# Fitting a nanobody to the strands and helices of a DUF4240 protein

This site posed a mixed chemical problem. Its strands offered greasy leucine and valine side chains along with backbone groups that needed hydrogen-bond partners, while the neighbouring helices combined aromatic rings with acidic residues. A binder had to cover the nonpolar surface without stranding polar groups away from water.

The target was a DUF4240 domain-containing protein from Actinomycetes: MMPSDFWSVIGSNVITSRADVTAALDRVEQRLRELDPPDLVAFEGQLDQNLDALDLSSLASIPVELAGGLVLEQTTDHFLYARCACLLAGRETARSVLEESERFSDFVAPALQSAESLLYLARKEYEKRTGEPMS

The starting nanobody was: QVQLVESGGGLVQAGGSLRLSCTASGYTFGITTRAWYRQAPGKERELVAAILRYDRLQYADSVKGRFTISRDNTKNTVSLQMDSLKPEDTAVYYCNALRTSSSGGLYESFWGQGTQVTVSS

Computed backbone of the complex, before any changes:
């Protein structure tokens, strides 16, 4: 595994359903198992950086449209998990969202909120390998 | 853990009025949205009206100006005043409550059993 390449660990994934998110998370988890602990720390840092890059009001203001027509605002946590889902889709998708914010609407669906698990994968693997929490 | 009880449905002539009521009981902490949906035979369930946080309102285009949603927080009751009723308003009407936590991204939805509204021509 190439060390510290965030996007090679993420890959390119179709993210349109809860099942897609589960499959993408499984692939990321498998690739993280191939990394040494310093590279897990590097991945965590790059994850934080990529999440911060998507922390934009133009994306946060995109509404959550539910079946039947109800329209809600994203909460702080909803927006964080939607950004996780966007990152799981891959580098090209993340770039396209930064250039054209309307594309982020594909990631705000409640079914994709399980992408939250992306936040914990490297930390869990690090603790499993070292016996210590990642600080 | 949240129970919703609807009342006020029935049969009415076109041009008439009905008032639906929905009372919530149980653990209502974190419920920020109260809504009415309807489902006509052979159609998907659709939003009719909602009260969101800060008393923001949403109405389906087909009912704007005829229906009014309101709530009484002291009784945990949401009402839908339906005026100038049309045969097209015939449906089962469902009360809905949506819980969102201040720190969570997940939505929890609670539904009543539904009440029939029939508008005859």
């Amino acid at each position: 595994m190439m060390p510290s390449d965030f996007w090679s660990v993420i890959g390119s994934n179709v993210i349109t359903s809860r099942a897609d998110v589960t499959a993408a998370l499984d692939r990321v988890e498998q690739r993280l198992r191939e990394l040494d602990p310093p590279d897990l720390v590097a991945f965590e840092g790059q994850l934080d950086q990529n999440l911060d890059a998507l922390d934009l009001s133009s994306l946060a203001s995109i509404p959550v449209e539910l079946a039947g027509g109800l329209v809600l605002e994203q909460t702080t946590d909803h927006f964080l998990y939607a950004r996780c889902a966007c990152l799981l889709a891959g580098r090209e998708t993340a770039r396209s969202v930064l250039e054209e914010s309307e594309r982020f609407s594909d990631f705000v669906a409640p079914a994709l909120q399980s992408a939250e698990s992306l936040l914990y994968l490297a930390r869990k693997e690090y603790e499993k390998r070292t016996g210590e929490p990642m600080s | 853990q949240v129970q919703l009880v609807e009342s006020g449905g029935g049969l009415v002539q076109a041009g008439g009025s009905l008032r639906l009521s929905c009372t919530a009981s149980g653990y209502t902490f974190g419920i920020t949205t109260r809504a009415w949906y309807r489902q006509a035979p052979g159609k998907e369930r659709e939003l009719v009206a909602a009260i969101l946080r800060y008393d923001r309102l949403q109405y389906a285009d087909s009912v704007k100006g005829r229906f009014t949603i309101s709530r009484d927080n002291t009784k945990n009751t949401v009402s839908l005043q339906m005026d100038s009723l049309k045969p097209e308003d015939t449906a089962v009407y469902y009360c809905n409550a949506l819980r969102t936590s201040s720190s969570g991204g997940l939505y929890e939805s609670f539904w009543g059993q539904g009440t029939q509204v029939t508008v005859s021509s």

Structures and binding effects alike came from computational prediction, and none was measured. Numbering runs sequentially along each chain rather than following an antibody scheme.

Initially, the nanobody's framework residues Tyr37 and Leu47 lay against the target's Gly68, with CDR2 and CDR3 reaching along the strand and towards the helices. Each step modified the parent sequence, meaning the best design so far, and was carried forward only if it did better. Replaced residues always belong to the nanobody.

## 1. Leucine 52 to isoleucine

Leu52 in CDR2 only brushed the target's Leu70, Val71 and Leu72. With isoleucine the modelled interface improved, and the replacement was kept. Ile52 settled against Leu72, although the binder's Tyr107 lost that contact. Branching nearer the backbone probably suited this nonpolar strand.

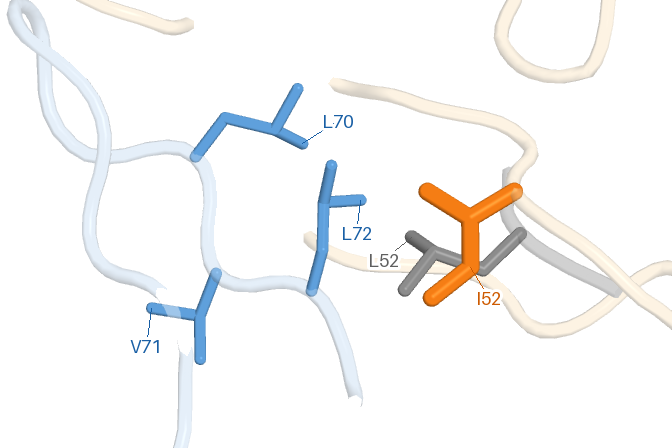
Leucine 52 to isoleucine beside Leu70, Val71 and Leu72, with the old side chain gray, the new one orange and target residues blue. In every panel, a dashed line is a polar contact in that particular model; the text follows the consensus of the predictions, so the two can differ.

## 2. Isoleucine 52 to phenylalanine, tyrosine 107 to phenylalanine

Ile52 touched the target's Leu72, while Tyr107 in CDR3 rested on His78 and Pro110 and hydrogen-bonded to His78. The modelled interface deteriorated sharply, leaving no reliable docking arrangement. Crowding at 52 or losing the tyrosine hydroxyl could have been responsible.

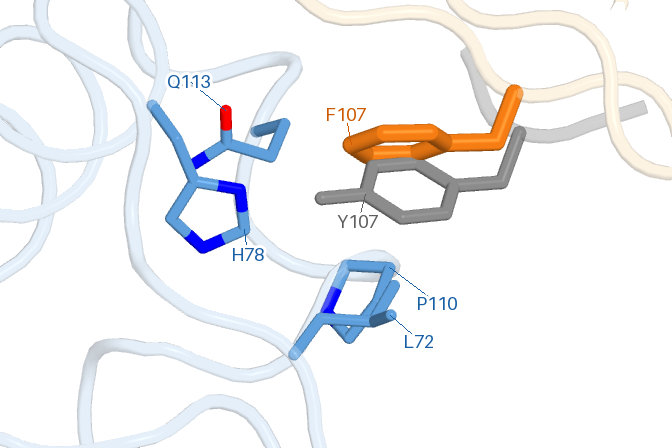
Tyrosine 107 to phenylalanine, overlaid on the earlier pose near the target's His78 and Pro110.

## 3. Glycine 105 to aspartate, tyrosine 107 to histidine

Gly105 in CDR3 skimmed the target's Tyr81, Pro110, Gln113 and Glu116, and Tyr107 held His78 and Pro110. The pair was expected to reduce affinity, and the binder's placement became uncertain. Aspartate may have repelled Glu116, or histidine may have been too short to replace tyrosine.

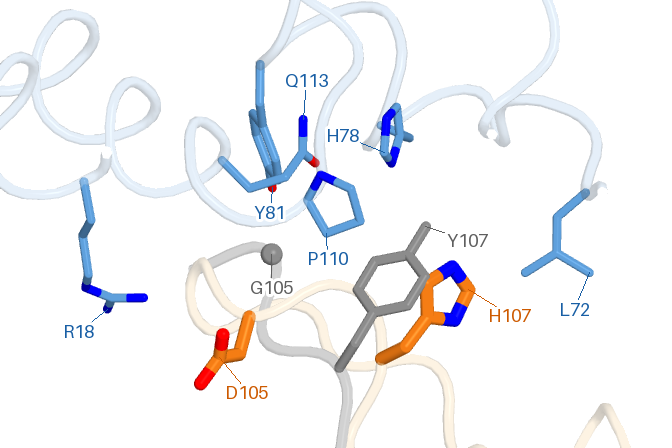
Glycine 105 to aspartate and tyrosine 107 to histidine near the target's His78, Tyr81, Pro110 and Gln113.

## 4. Serine 103 to tyrosine, leucine 106 to tyrosine

These CDR3 residues grazed the target's Glu116 and Arg18, respectively. Predicted affinity stayed about level, so the parent sequence stood. Tyr106 hydrogen-bonded to Glu116 and Tyr107 regained Leu72, while Tyr103 found no lasting partner. Perhaps the new bond merely replaced one to water.

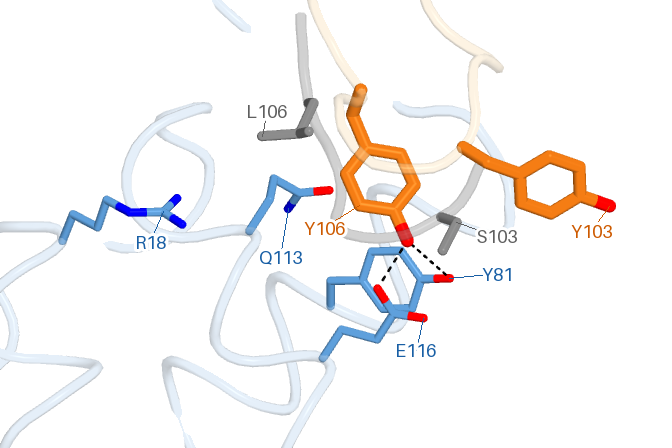
Serine 103 and leucine 106 to tyrosine near the target's Arg18, Gln113 and Glu116.

## 5. Leucine 98 to threonine, glycine 105 to aspartate

Leu98 in CDR3 lightly touched the target's Leu66, Leu70 and Leu72; Gly105 sat near Glu116. A large deterioration of the modelled interface followed, with no trustworthy pose. Aspartate again implicated charge repulsion, but a smaller, polar residue among leucines was also suspect.

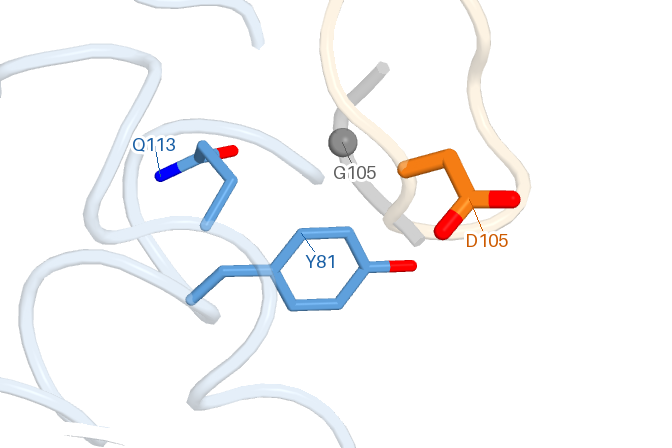
Glycine 105 to aspartate, overlaid on the earlier pose near the target's Tyr81 and Gln113.

## 6. Threonine 100 to arginine

Thr100 in CDR3 had no consistent target contact. Arginine was expected to reduce affinity greatly, and the complex could not be modelled with confidence. The contacts did not explain why.

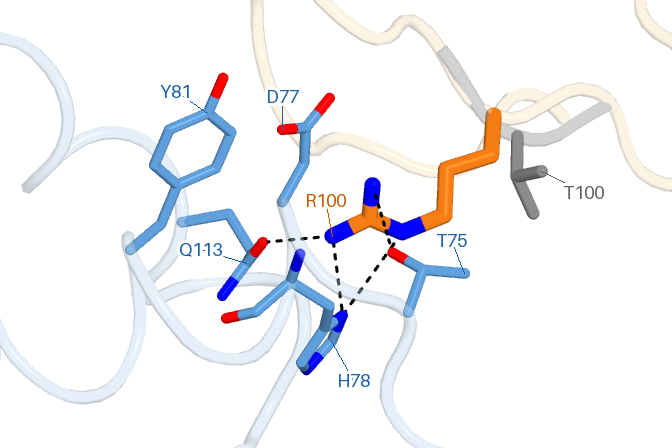
Threonine 100 to arginine near the target's Asp77, His78 and Gln113.

## 7. Threonine 33 to valine, arginine 56 to lysine

Thr33 in CDR1 leaned on the target's Leu70, and Arg56 in CDR2 formed a salt bridge with Glu73. Together the replacements were expected to enhance affinity, and both were retained. Those contacts survived, while the binder's Ile52 and Gln58 reached Leu70 and Gln58 hydrogen-bonded to the Gly69 backbone. Swapping a hydroxyl for a methyl plausibly suited Leu70, though neither replacement was tested alone.

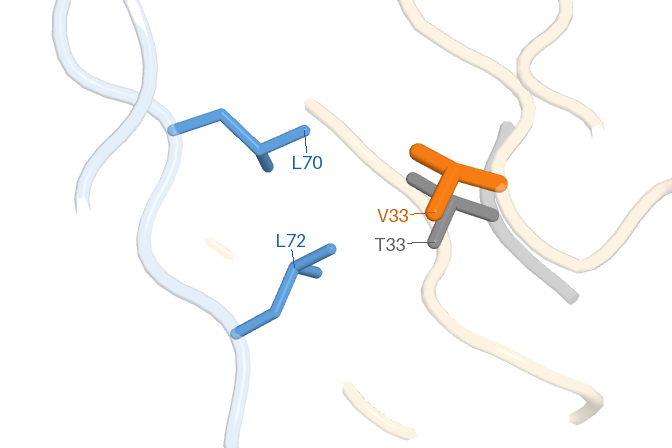
Threonine 33 to valine beside the target's Leu70 and Leu72.

## 8. Serine 109 to methionine

Ser109 in CDR3 had no regular partner. The modelled interface was essentially unchanged, and serine stayed. Methionine just reached the target's Leu66, probably burying too little surface to matter.

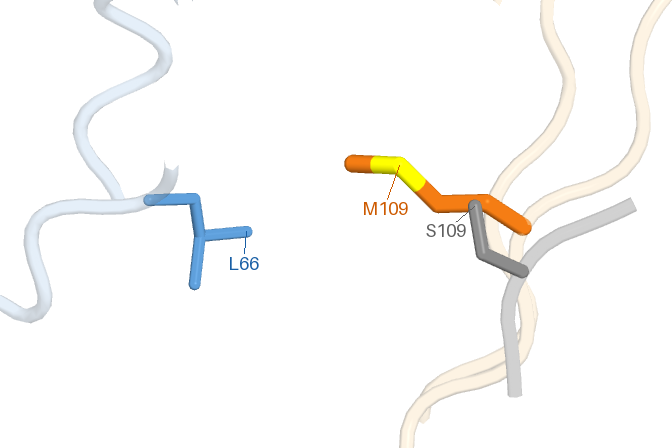
Serine 109 to methionine near the target's Leu66.

## 9. Arginine 53 to proline, threonine 100 to arginine, serine 109 to methionine

Arg53 in CDR2 grazed the target's Thr75, Thr100 now grazed Leu72, and Ser109 remained free. The modelled interface improved, and all three entered the parent sequence.

Arg100 formed a salt bridge with the target's Asp77 and a hydrogen bond with Gln113, while Pro53 and Met109 brushed the strand leucines. The binder's Val33 gained Leu72, Tyr37 bonded to the Ala67 backbone and Ser102 bonded to Asp77, although the contacts added in step 7 disappeared. Given step 6, arginine apparently needed a suitable background, perhaps loops repositioned by the other replacements.

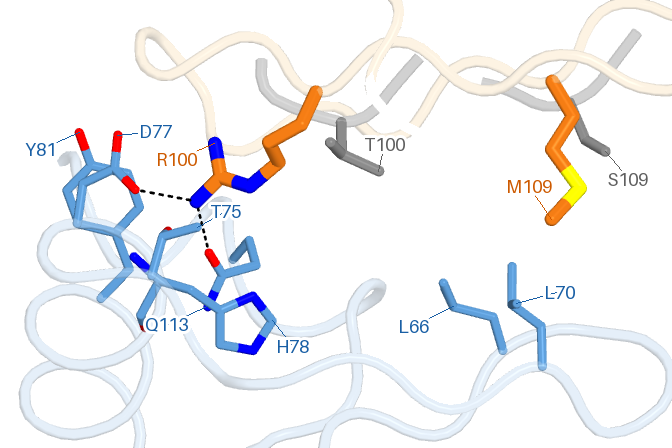
Threonine 100 to arginine and serine 109 to methionine near the target's Leu66, Leu70, Asp77 and Gln113.

## 10. Arginine 100 to serine

Arg100 engaged the target's Asp77 and Gln113. Shortening it was expected to reduce affinity. Serine reached neither, and the binder's Ser102 also lost its bond to Asp77. This single replacement showed that arginine contributed in this background, probably through both reach and charge.

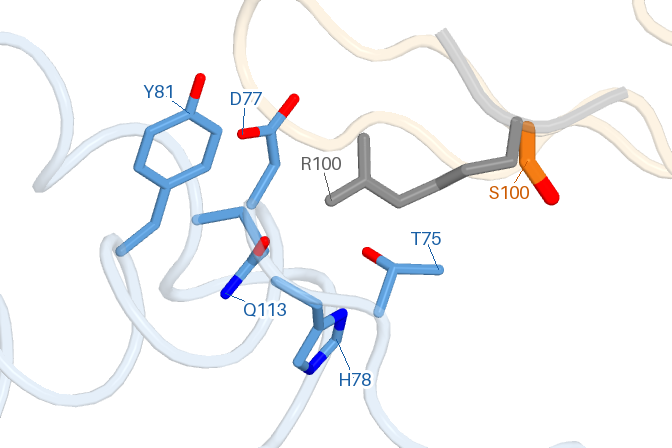
Arginine 100 to serine near the target's Asp77 and Gln113.

## 11. Glycine 104 to leucine, glycine 105 to tryptophan

Gly104 in CDR3 bonded through its backbone to the target's Glu116, and Gly105 skimmed Tyr81, Gln113 and Glu116. The modelled interface deteriorated. Trp105 covered Gln113, Ser114 and Glu116 and bonded to the last, but Leu104 only grazed Arg18, and the binder's Ser102 lost its bonds to Asp77 and Tyr81. The added bulk may have displaced the loop.

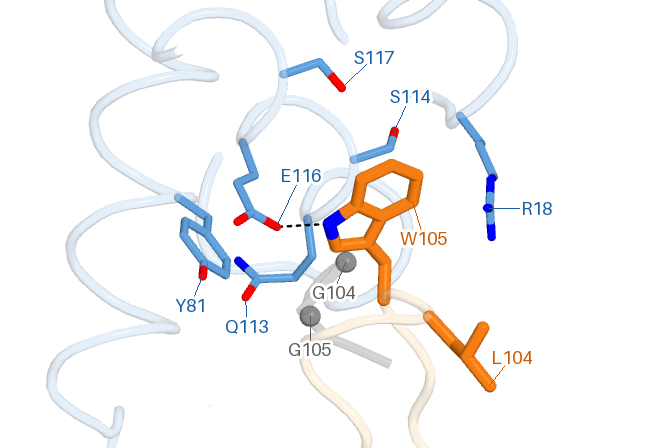
Glycine 104 to leucine and glycine 105 to tryptophan near the target's Arg18, Gln113, Ser114 and Glu116.

## 12. Valine 33 to isoleucine, lysine 56 to arginine, glycine 105 to asparagine

Val33 touched the target's Leu70 and Leu72, Lys56 paired with Glu73, and Gly105 lay near Tyr81 and Gln113. Predicted affinity fell. Arg56 kept the salt bridge, but Ile33 lost Leu70. Asn105 bonded to Gln113, possibly at the expense of Arg100, which bonded to the Glu73 backbone instead. The Tyr37–Ala67 and Ser102–Asp77 bonds also vanished.

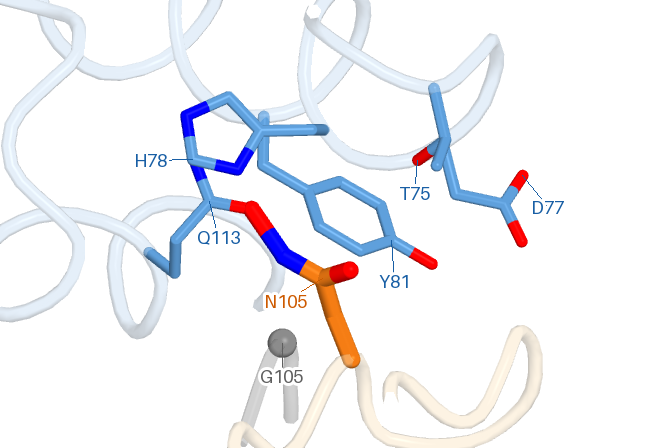
Glycine 105 to asparagine near the target's Tyr81 and Gln113.

## 13. Glutamine 58 to tryptophan, serine 102 to asparagine, glycine 105 to leucine

Gln58 bonded to the target's Val71 backbone, Ser102 bonded to Asp77 and Tyr81, and Gly105 bordered the helices. The modelled interface deteriorated severely, and no dependable pose emerged. Any of these larger side chains might have disrupted the close fit.

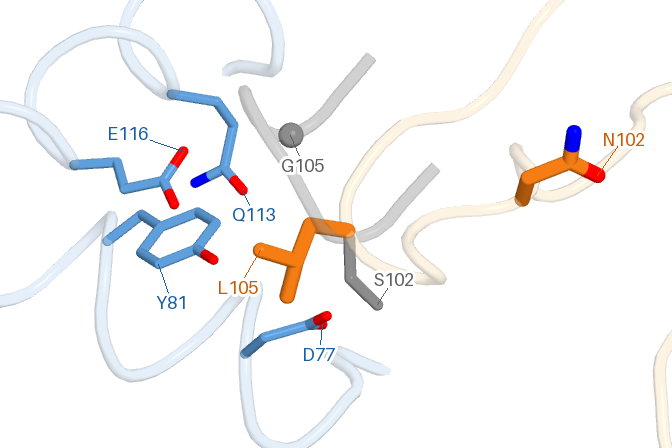
Serine 102 to asparagine and glycine 105 to leucine, overlaid on the earlier pose near the target's Asp77, Tyr81 and Gln113.

## 14. Serine 103 to asparagine, glycine 105 to asparagine

Both original residues lightly touched the target's Glu116, with Gly105 also near Tyr81 and Gln113. The replacements were expected to reduce affinity. Neither amide found a firm partner, and the Arg100–Gln113 and Ser102–Asp77 bonds to the target disappeared, suggesting another loop shift.

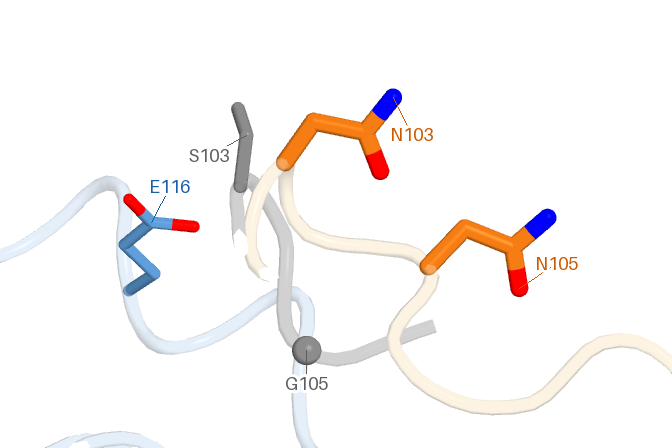
Serine 103 and glycine 105 to asparagine near the target's Glu116, with the old binder overlaid on the new pose.

## 15. Lysine 56 to tyrosine, arginine 100 to glutamine

Lys56 and Arg100 formed salt bridges with the target's Glu73 and Asp77, respectively. With both neutralised, the modelled interface deteriorated. Tyr56 had no stable contact, Gln100 merely brushed Leu72 and Thr75, and the binder's Tyr37 slipped off Gly68. Lost charge pairing was the likely cause.

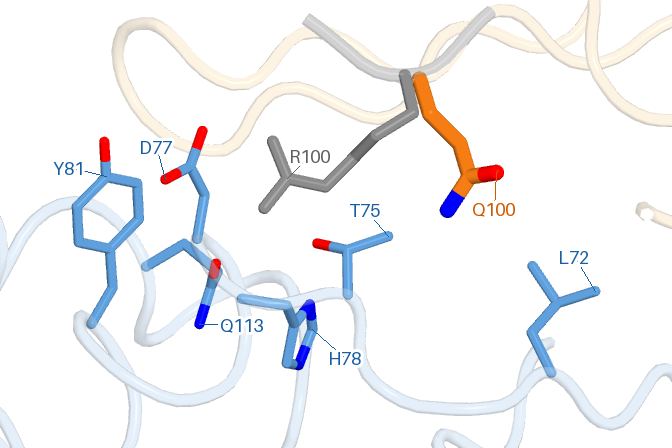
Arginine 100 to glutamine near the target's Leu72, Thr75 and Asp77.

## 16. Tyrosine 54 to glycine, glycine 104 to proline

Tyr54 in CDR2 grazed the target's Glu73, and the Gly104 backbone bonded to Glu116. This combination was expected to enhance affinity and was kept. Gly54 made no steady contact. Proline lacks a backbone NH to donate, but Ser103 and the Gly105 backbone took over bonding to Glu116, while Leu98 settled onto the target's Leu66. Proline may have stiffened a useful turn, though removing Tyr54 could also have helped.

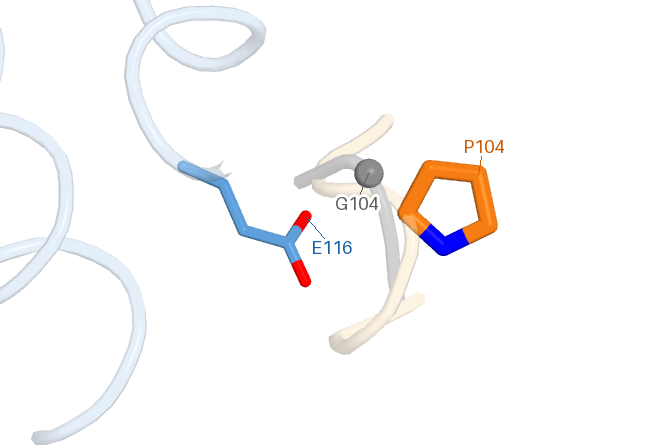
Glycine 104 to proline beside the target's Glu116.

## What this target wants from a binder

The best design came from step 16, with a confidently modelled interface far better than the starting one: QVQLVESGGGLVQAGGSLRLSCTASGYTFGITVRAWYRQAPGKERELVAAIIPGDKLQYADSVKGRFTISRDNTKNTVSLQMDSLKPEDTAVYYCNALRRSSSPGLYEMFWGQGTQVTVSS

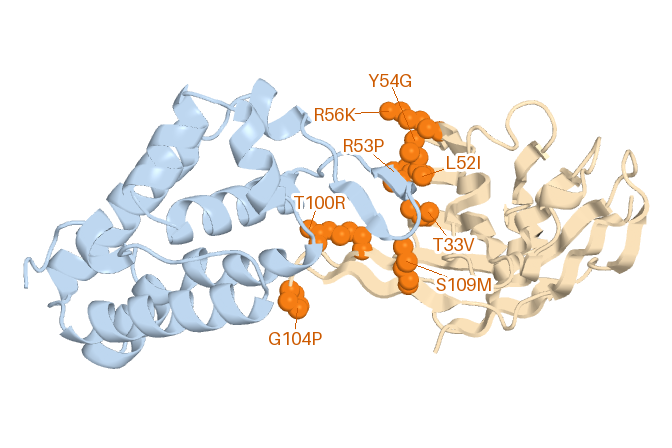
The final complex, with the target pale blue, the binder pale orange and side chains that differ from the start as orange spheres.

Along the strands, the predictions favored compact nonpolar side chains: the binder's Val33, Ile52 and Leu98 against the target's Leu66, Leu70 and Leu72. The binder's Tyr37, Leu47 and Gln58 supplied hydrogen bonds to the strand backbone, and a positive charge at 56 met Glu73.

Towards the helices, they favored the binder's Tyr107 against His78 and Pro110, a small polar Ser102 at Asp77 and Tyr81, and a Ser103–Pro104–Gly105 turn offering donors to Glu116. Arg100 helped only in the later background, and in the final model it retained its Gln113 bond without the Asp77 salt bridge.

The predictions argued against neutralising 56 and 100 together, removing the hydroxyl of Tyr107, or adding a side chain at 105, although these were only tested in combinations. New contacts generally did not pay when they cost CDR3 its existing hydrogen bonds.